Designing a nanobody against cytochrome c oxidase subunit 6B-like protein new16

A surface that mixes aromatic rings with charged side chains poses a chemical problem: a binder must cover the greasy parts without leaving buried polar groups unpaired. Here that surface belongs to cytochrome c oxidase subunit 6B-like protein new16, from Sordariaceae. Nothing is measured; every structure and outcome is a computed prediction.

The target sequence is: MVLGLFEQSEADKRAAEVRAGTVAPTRSERQKCWMARDGYFACLDRNNIIDALKDEKAAAKACKAESAEFEKDCAAQWVTYFKKWRVQDIQKKARLKELEAQGAVRMDVNTDFKARE

The starting nanobody, which has no reliable modelled pose, is: EVQLVESGGGVVQPGRSLRLSCAASGFRIFLYGMHWVRQAPGKGLEWIGNIAPDEIANYNPSLKSLVTISRDDSTNTLYLQMNSLRAEDTAIYYCARADTGGSINIGSLKYWGKGTLVTVSS

Predicted starting complex, target first:
Amino acid sequence: MVLGLFEQSEADKRAAEVRAGTVAPTRSERQKCWMARDGYFACLDRNNIIDALKDEKAAAKACKAESAEFEKDCAAQWVTYFKKWRVQDIQKKARLKELEAQGAVRMDVNTDFKARE
Amino acid sequence: EVQLVESGGGVVQPGRSLRLSCAASGFRIFLYGMHWVRQAPGKGLEWIGNIAPDEIANYNPSLKSLVTISRDDSTNTLYLQMNSLRAEDTAIYYCARADTGGSINIGSLKYWGKGTLVTVSS
């Protein structure tokens, strides 16, 4: 009874510290964050939302529960970081795919670098 | 407030390995993407790689087999492991932090250390 209530209060305090970025998350807390992040990104993919920071209303409407879990389990700085990273990653992959469709050779300079000199 | 201090540089023989450290203060490194960049004498800045908050590292393809980036969140320290060093690896090595999350471009790196000199000489 008292122990259970005390443990919930400490868990809430810990979660707030993790969200605020004032303590380093444990491996388990990081894994929760990664899972929530991936769940939110999968929801954005299903709804064809590329930039959740620019399309906030659409993202909030389509992916409310996933966004809430992502924001609950991750530091606020991480939420912003990964949203921006996703946009850049999608744009990078789309550019590479377009170059390949135009017959561009993959630019792998490592092969030339190590063999010749 | 935000400070990055590289260490571990020096003179090293070709073929040897070297680990550089970057001590961060004024912020927690696990919150940001952290980068290593180098500048050889008379040359421009060359991006080595980064490590993201989720510990995924990305590397310059030309250096990928030679370097490993890691961090220790408890000591707030970023590391660069370099293997099989050659004369062309002689450079000043910098650690840097992006001003905002998500960026992997050198142009977006706002906070830089003063660098540590690595000289690879027989």

Numbering runs sequentially along each chain, not by an antibody scheme. Residues belong to the binder unless marked as the target's, and each trial modifies the best design so far, called the reference.

Does changing Gly102 to Leu and Ile104 to Thr, CDR3 positions with no assignable contacts yet, cost affinity? No, predicted affinity rises, and this becomes the reference. Leu102 lies against target Tyr81, Lys84, Trp85 and Gln88, while Thr104 meets target Thr111. Leucine plausibly gives this helix a hydrophobic partner, though either substitution could be responsible.

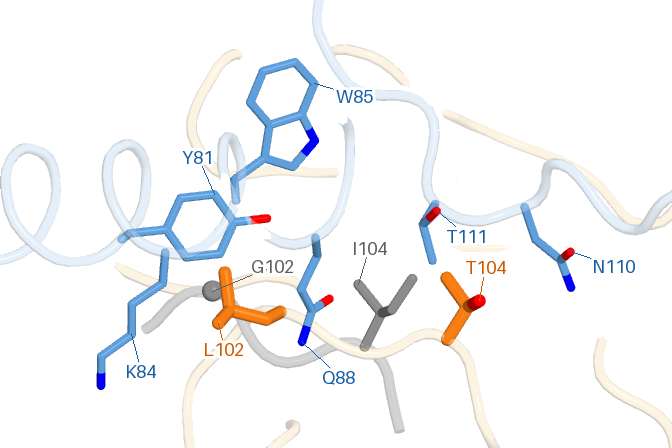
Gly102 to Leu and Ile104 to Thr (old gray, new orange), with target Tyr81, Trp85 and Thr111 (blue). Each close-up shows one of several predicted models, with close polar atoms joined by dashes; the discussion ignores those that don't recur across predictions.

Is affinity gained or lost with Thr100 to Asp and Asn105 to Ser, where only Thr100 grazes the target, at its Tyr81 and Lys84? The predicted gain is large, and both are kept. Neither new residue makes lasting contact, so the effect seems indirect: the binder repositions, and its Asp54 hydrogen-bonds to target Tyr81.

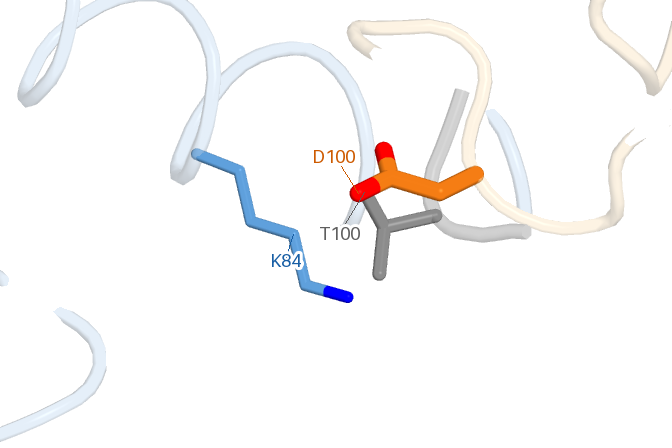
Thr100 to Asp, with target Lys84.

How would binding shift with Asp100 to Thr, at a noncontacting position, and Leu102 to Ile, on the target helix? It is predicted to weaken greatly. Ile102 misses target Lys84, and Asp54 loses its bond to target Tyr81, suggesting that the previous rearrangement is undone.

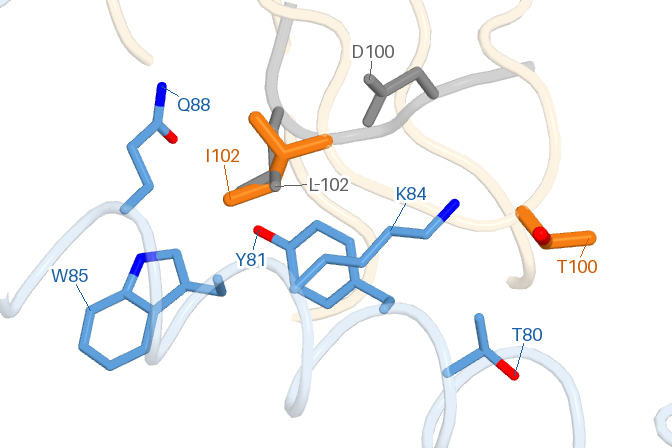
Leu102 to Ile and Asp100 to Thr, with target Tyr81, Lys84 and Trp85.

Do Asp100 to Ser, Thr104 to Ile and Ser105 to Asn help or harm, when only Thr104 has a partner, target Phe113? They do great harm in the prediction, leaving no reliable pose. Leu102 is still present, so it apparently cannot secure the interface alone.

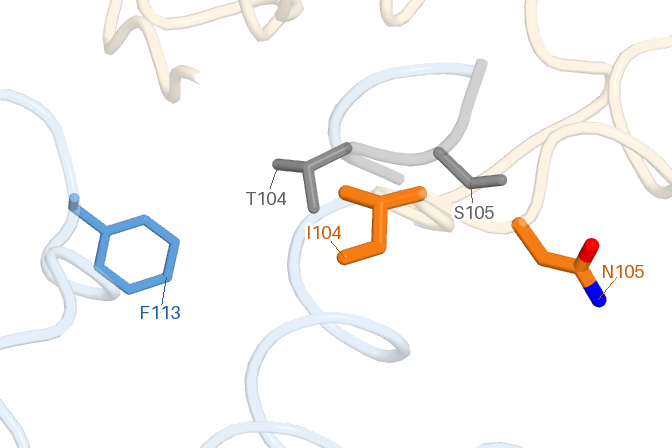
Thr104 to Ile and Ser105 to Asn, with target Phe113.

Leu31 in CDR1 touches target Gly21 and Gln77. Does binding move at all with Leu31 to Tyr and, on the helix, Leu102 to Asp? Predicted binding drops sharply, and no clear pose emerges. Aspartate probably pays dearly for shedding water beside aromatic rings.

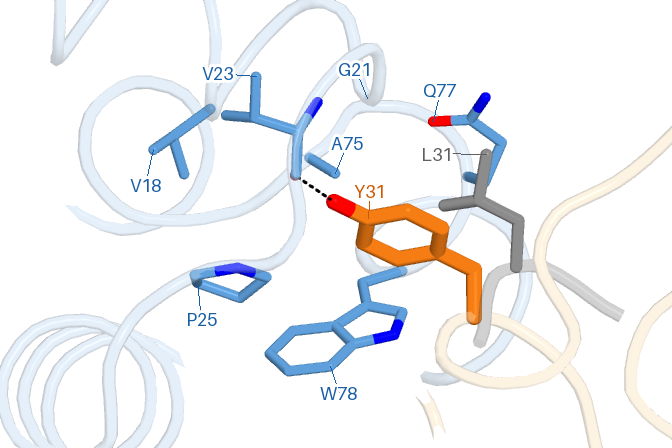
Leu31 to Tyr, with target Gly21, Gln77 and Trp78.

Is affinity lost if Leu31 to Tyr instead accompanies Gly101 to Asn, where glycine brushes target Tyr81? Yes, the predicted loss is large, again without a dependable pose. The shared tyrosine may be too bulky, but it is never tested alone.

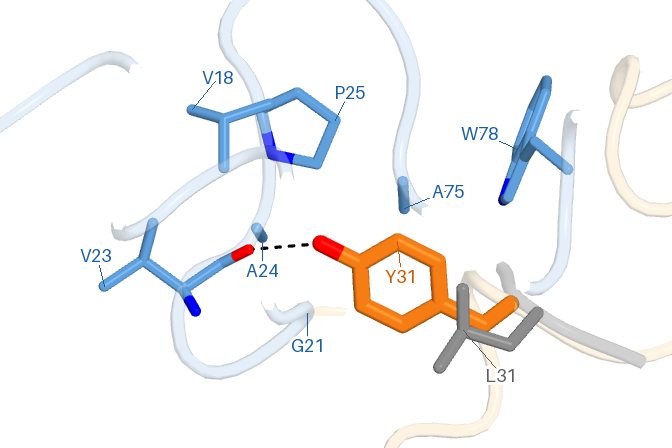
Leu31 to Tyr, with target Gly21, Val23 and Trp78.

Tyr32 skims target Gln77, and Leu102 rests on the helix. Do Tyr32 to Leu and Leu102 to Met raise or lower affinity? Modelled affinity falls steeply. The pose changes and Met102 misses target Trp85 and Gln88, although Asp100 gains a salt bridge to target Lys84. Shape may matter here as much as greasiness.

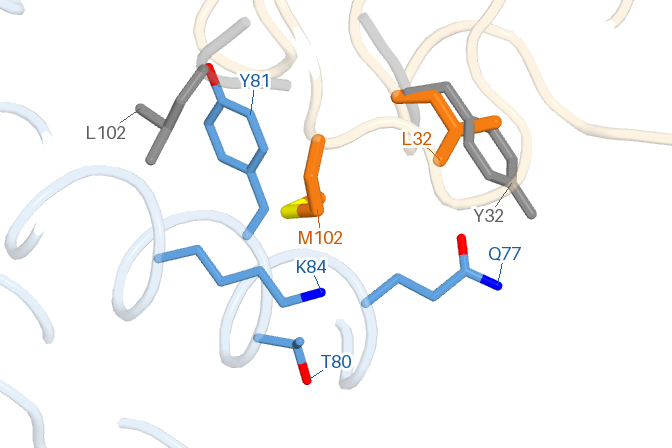
Leu102 to Met and Tyr32 to Leu, with target Gln77, Tyr81 and Lys84, the old binder overlaid on the new pose.

What happens with Pro53 to Ile and Thr104 to Trp, which replace contacts with target Tyr81 and Phe113 respectively? Binding is expected to weaken. Ile53 reaches target Trp78, Tyr81 and Phe82, and Trp104 adds target Gln88. However, the binder moves and Asp54 releases target Tyr81, which may outweigh the extra packing.

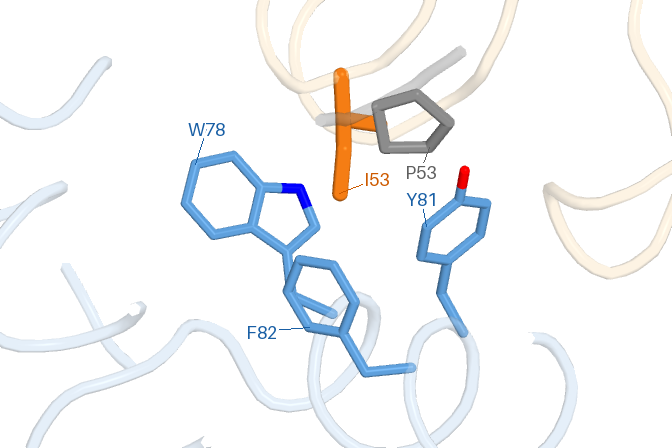
Pro53 to Ile, with target Trp78, Tyr81 and Phe82.

Is it helpful or harmful to change Leu31 to Met, beside target Gly21 and Gln77, and Thr104 to Met, beside target Phe113? It is predicted to be very harmful, with no settled pose. Flexible methionines may fit less well than the branched originals.

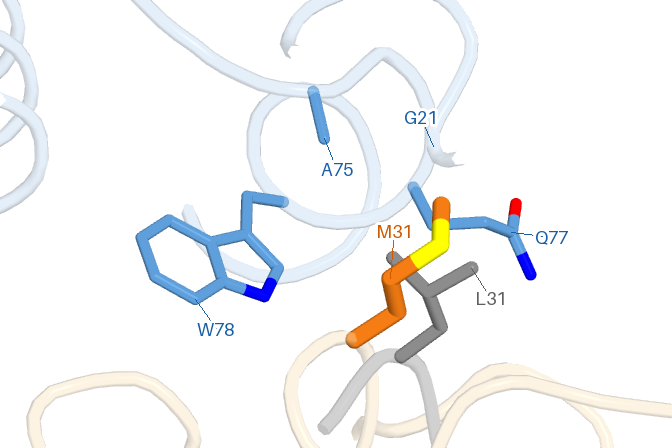
Leu31 to Met, with target Gly21 and Gln77.

Asp54 in CDR2 meets target Tyr81 and Phe82, while Tyr32 just reaches target Gln77. Which way, if any, does binding go with Tyr32 to His and Asp54 to Lys? Computed binding goes far down, and the pose becomes uncertain. Reversing the charge near target Arg30 is a plausible cause.

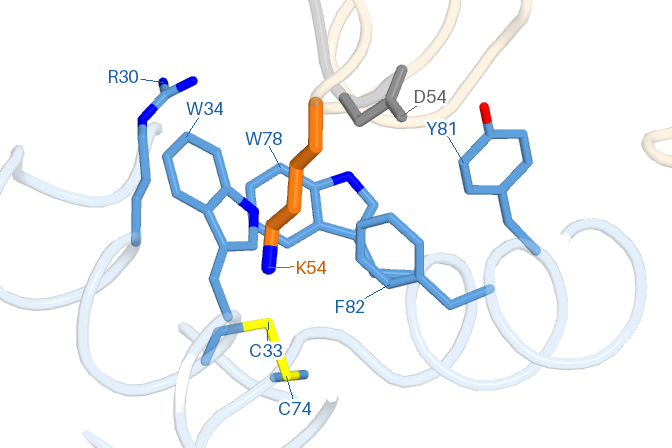
Asp54 to Lys, overlaid on the earlier pose, with target Arg30, Tyr81 and Phe82.

Arg28 bonds to the backbone of target Thr22, and Phe30 nestles among target Gly21, Val23, Ala24, Pro25 and Trp78. Does affinity suffer with Arg28 to Thr, Phe30 to Asp and, on the helix, Leu102 to Arg? Yes, predicted affinity suffers badly, and no trustworthy pose remains. Charges probably suit neither hydrophobic contact.

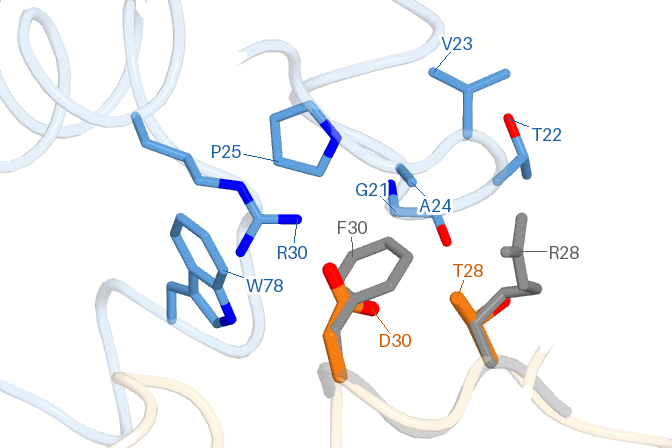
Phe30 to Asp and Arg28 to Thr, overlaid on the earlier pose, with target Thr22, Pro25 and Trp78.

Is there a gain or a loss from Phe30 to Trp, in that same niche, and Asp54 to Trp, at target Tyr81? A large loss is predicted. Trp30 bonds to the target loop's backbone and Trp54 meets target Trp34, Trp78, Tyr81 and Phe82, but Arg28 loses its bond. The larger rings may push the binder out of position.

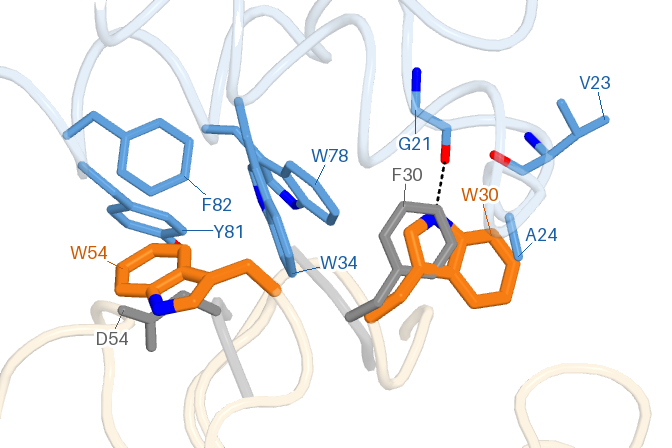
Phe30 to Trp and Asp54 to Trp, with target Val23, Trp34, Trp78 and Tyr81.

Glu55 forms a salt bridge with target Arg30, and Thr104 touches target Phe113. How would binding respond to Glu55 to Arg and Thr104 to Glu? It is predicted to weaken severely, leaving the pose unresolved. Arginine would plausibly turn an attraction into a repulsion.

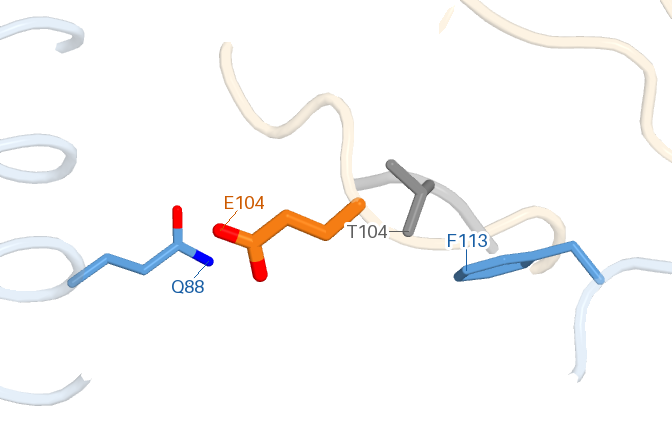
Thr104 to Glu, overlaid on the earlier pose, with target Gln88 and Phe113.

Do Leu102 to Gly, on the helix, and Thr104 to Ile, at target Phe113, help or hurt? They hurt predicted binding greatly. In an altered pose, Gly102 only brushes the helix and Ile104 has no lasting partner, consistent with a loss of useful packing.

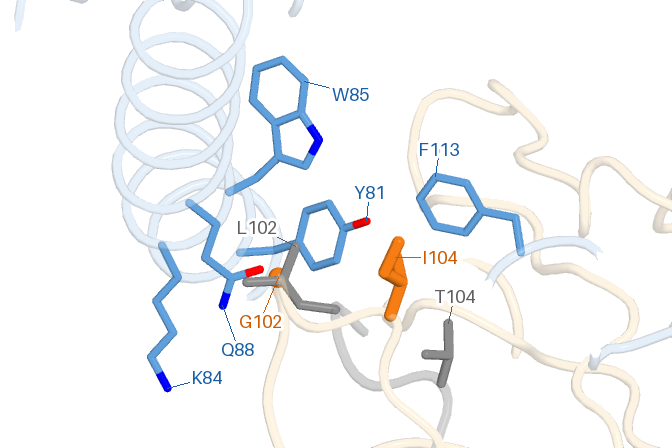
Leu102 to Gly and Thr104 to Ile, with target Tyr81, Trp85 and Phe113.

Does binding shift with Asp54 to Glu, Ala98 to Asp and Gly107 to Ser, when only Asp54 has partners, target Tyr81 and Phe82? Predicted binding shifts upward, making this the reference. Glu54 keeps those contacts and adds target Trp34, Ser107 hydrogen-bonds to target Glu117, and Asp98 makes no steady contact. Framework Leu45 and Glu46 also engage the target's tail, so both longer reach and a broader interface may contribute.

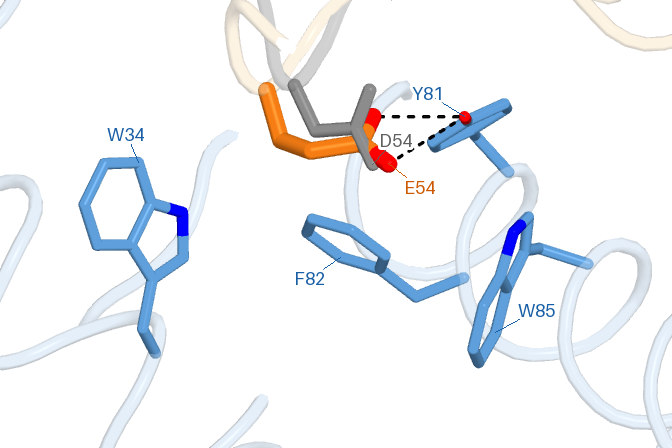
Asp54 to Glu, with target Trp34, Tyr81 and Phe82.

Is affinity lost with Phe30 to Met, beside target Pro25 and Trp78, and Ser107 to Lys, at target Glu117? Yes, modelled affinity declines. Met30 keeps the same partners, but Lys107 merely rests against target Glu117, and Arg28 releases target Thr22. The missing hydrogen bonds may explain it.

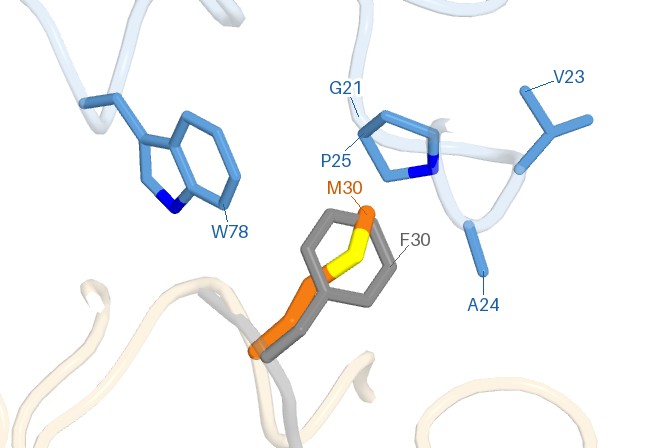
Phe30 to Met, with target Val23, Pro25 and Trp78.

Ala52 grazes target Tyr81, Glu54 bonds to it, and Ala57 has no stable partner. Do Ala52 to Gly, Glu54 to Asp and Ala57 to Thr add or cost affinity? They cost predicted affinity. Asp54 retains only target Phe82. Since aspartate reaches target Tyr81 in earlier designs, its shorter length is probably not the whole explanation.

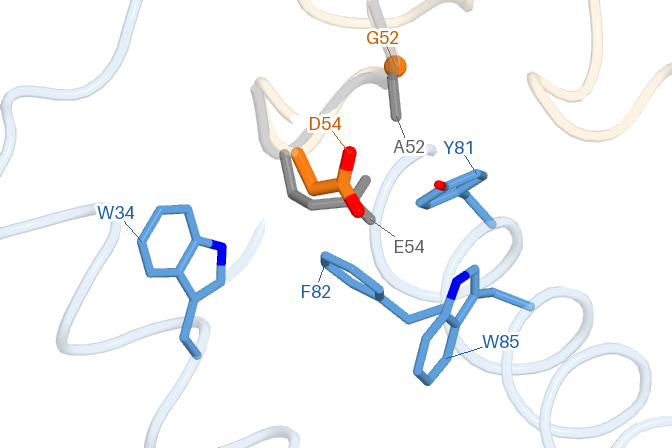
Glu54 to Asp and Ala52 to Gly, with target Trp34, Tyr81 and Phe82.

Tyr32 now rests on target Gln77, Gly101 skims target Tyr81, and Thr104 pairs backbones with target Lys114. How would Tyr32 to Leu, Gly101 to Pro and Thr104 to His affect binding? It is expected to weaken greatly. Pro101 and His104 bond to target Gln88, but Leu32 disengages and several contacts with the tail vanish, apparently a poor trade.

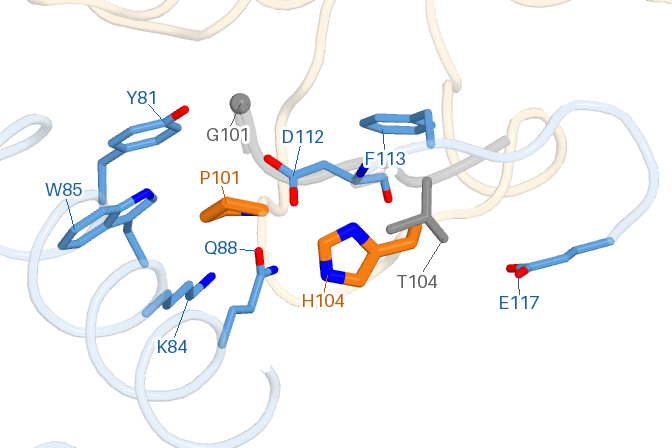
Thr104 to His and Gly101 to Pro, with target Tyr81, Gln88 and Phe113.

Do Glu54 to Tyr, among the target's aromatic rings, and Ser105 to Trp, where serine now bonds to target Glu117, help or harm? The predicted harm is large. Tyr54 hydrogen-bonds to target Trp85 instead of target Tyr81, Trp105 only grazes the tail, and Leu45 loses its backbone bond there. Added bulk may disrupt both patches.

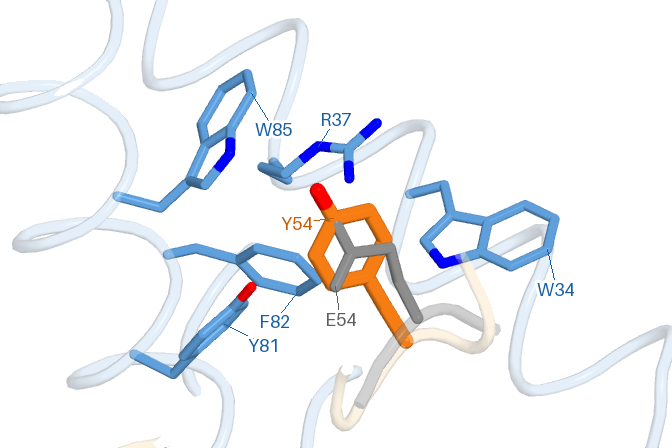
Glu54 to Tyr, with target Trp34, Tyr81 and Trp85.

The best design, predicted to bind far better than the start and in a well-defined pose, carries Asp54 to Glu, Ala98 to Asp, Thr100 to Asp, Gly102 to Leu, Ile104 to Thr, Asn105 to Ser and Gly107 to Ser.

Its sequence is: EVQLVESGGGVVQPGRSLRLSCAASGFRIFLYGMHWVRQAPGKGLEWIGNIAPEEIANYNPSLKSLVTISRDDSTNTLYLQMNSLRAEDTAIYYCARDDDGLSTSISSLKYWGKGTLVTVSS

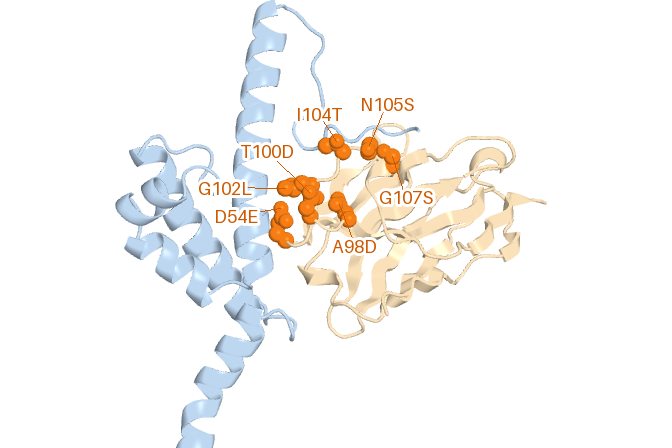
The final complex, with the target pale blue, the binder pale orange and the changed side chains as orange spheres.

What, then, does this target want? The substitutions come in groups, so individual preferences are inferred. The predictions favor fitted hydrophobic side chains: Leu102 against target Tyr81 and Trp85, Phe30 between the target's loop and its Trp78, and Leu31 beside target Gln77. They favor acids in CDR2, with Glu54 bonding to target Tyr81 and Glu55 pairing with target Arg27 and Arg30. Small polar residues, Thr104, Ser105 and Ser107, suit the target's tail, which Ile106 and the framework also hold, while Asp100 may help indirectly.

The predictions disfavor charges at binder positions 30 and 102, positive side chains at 54 and 55, and bulky replacements that add contacts at the expense of existing hydrogen bonds.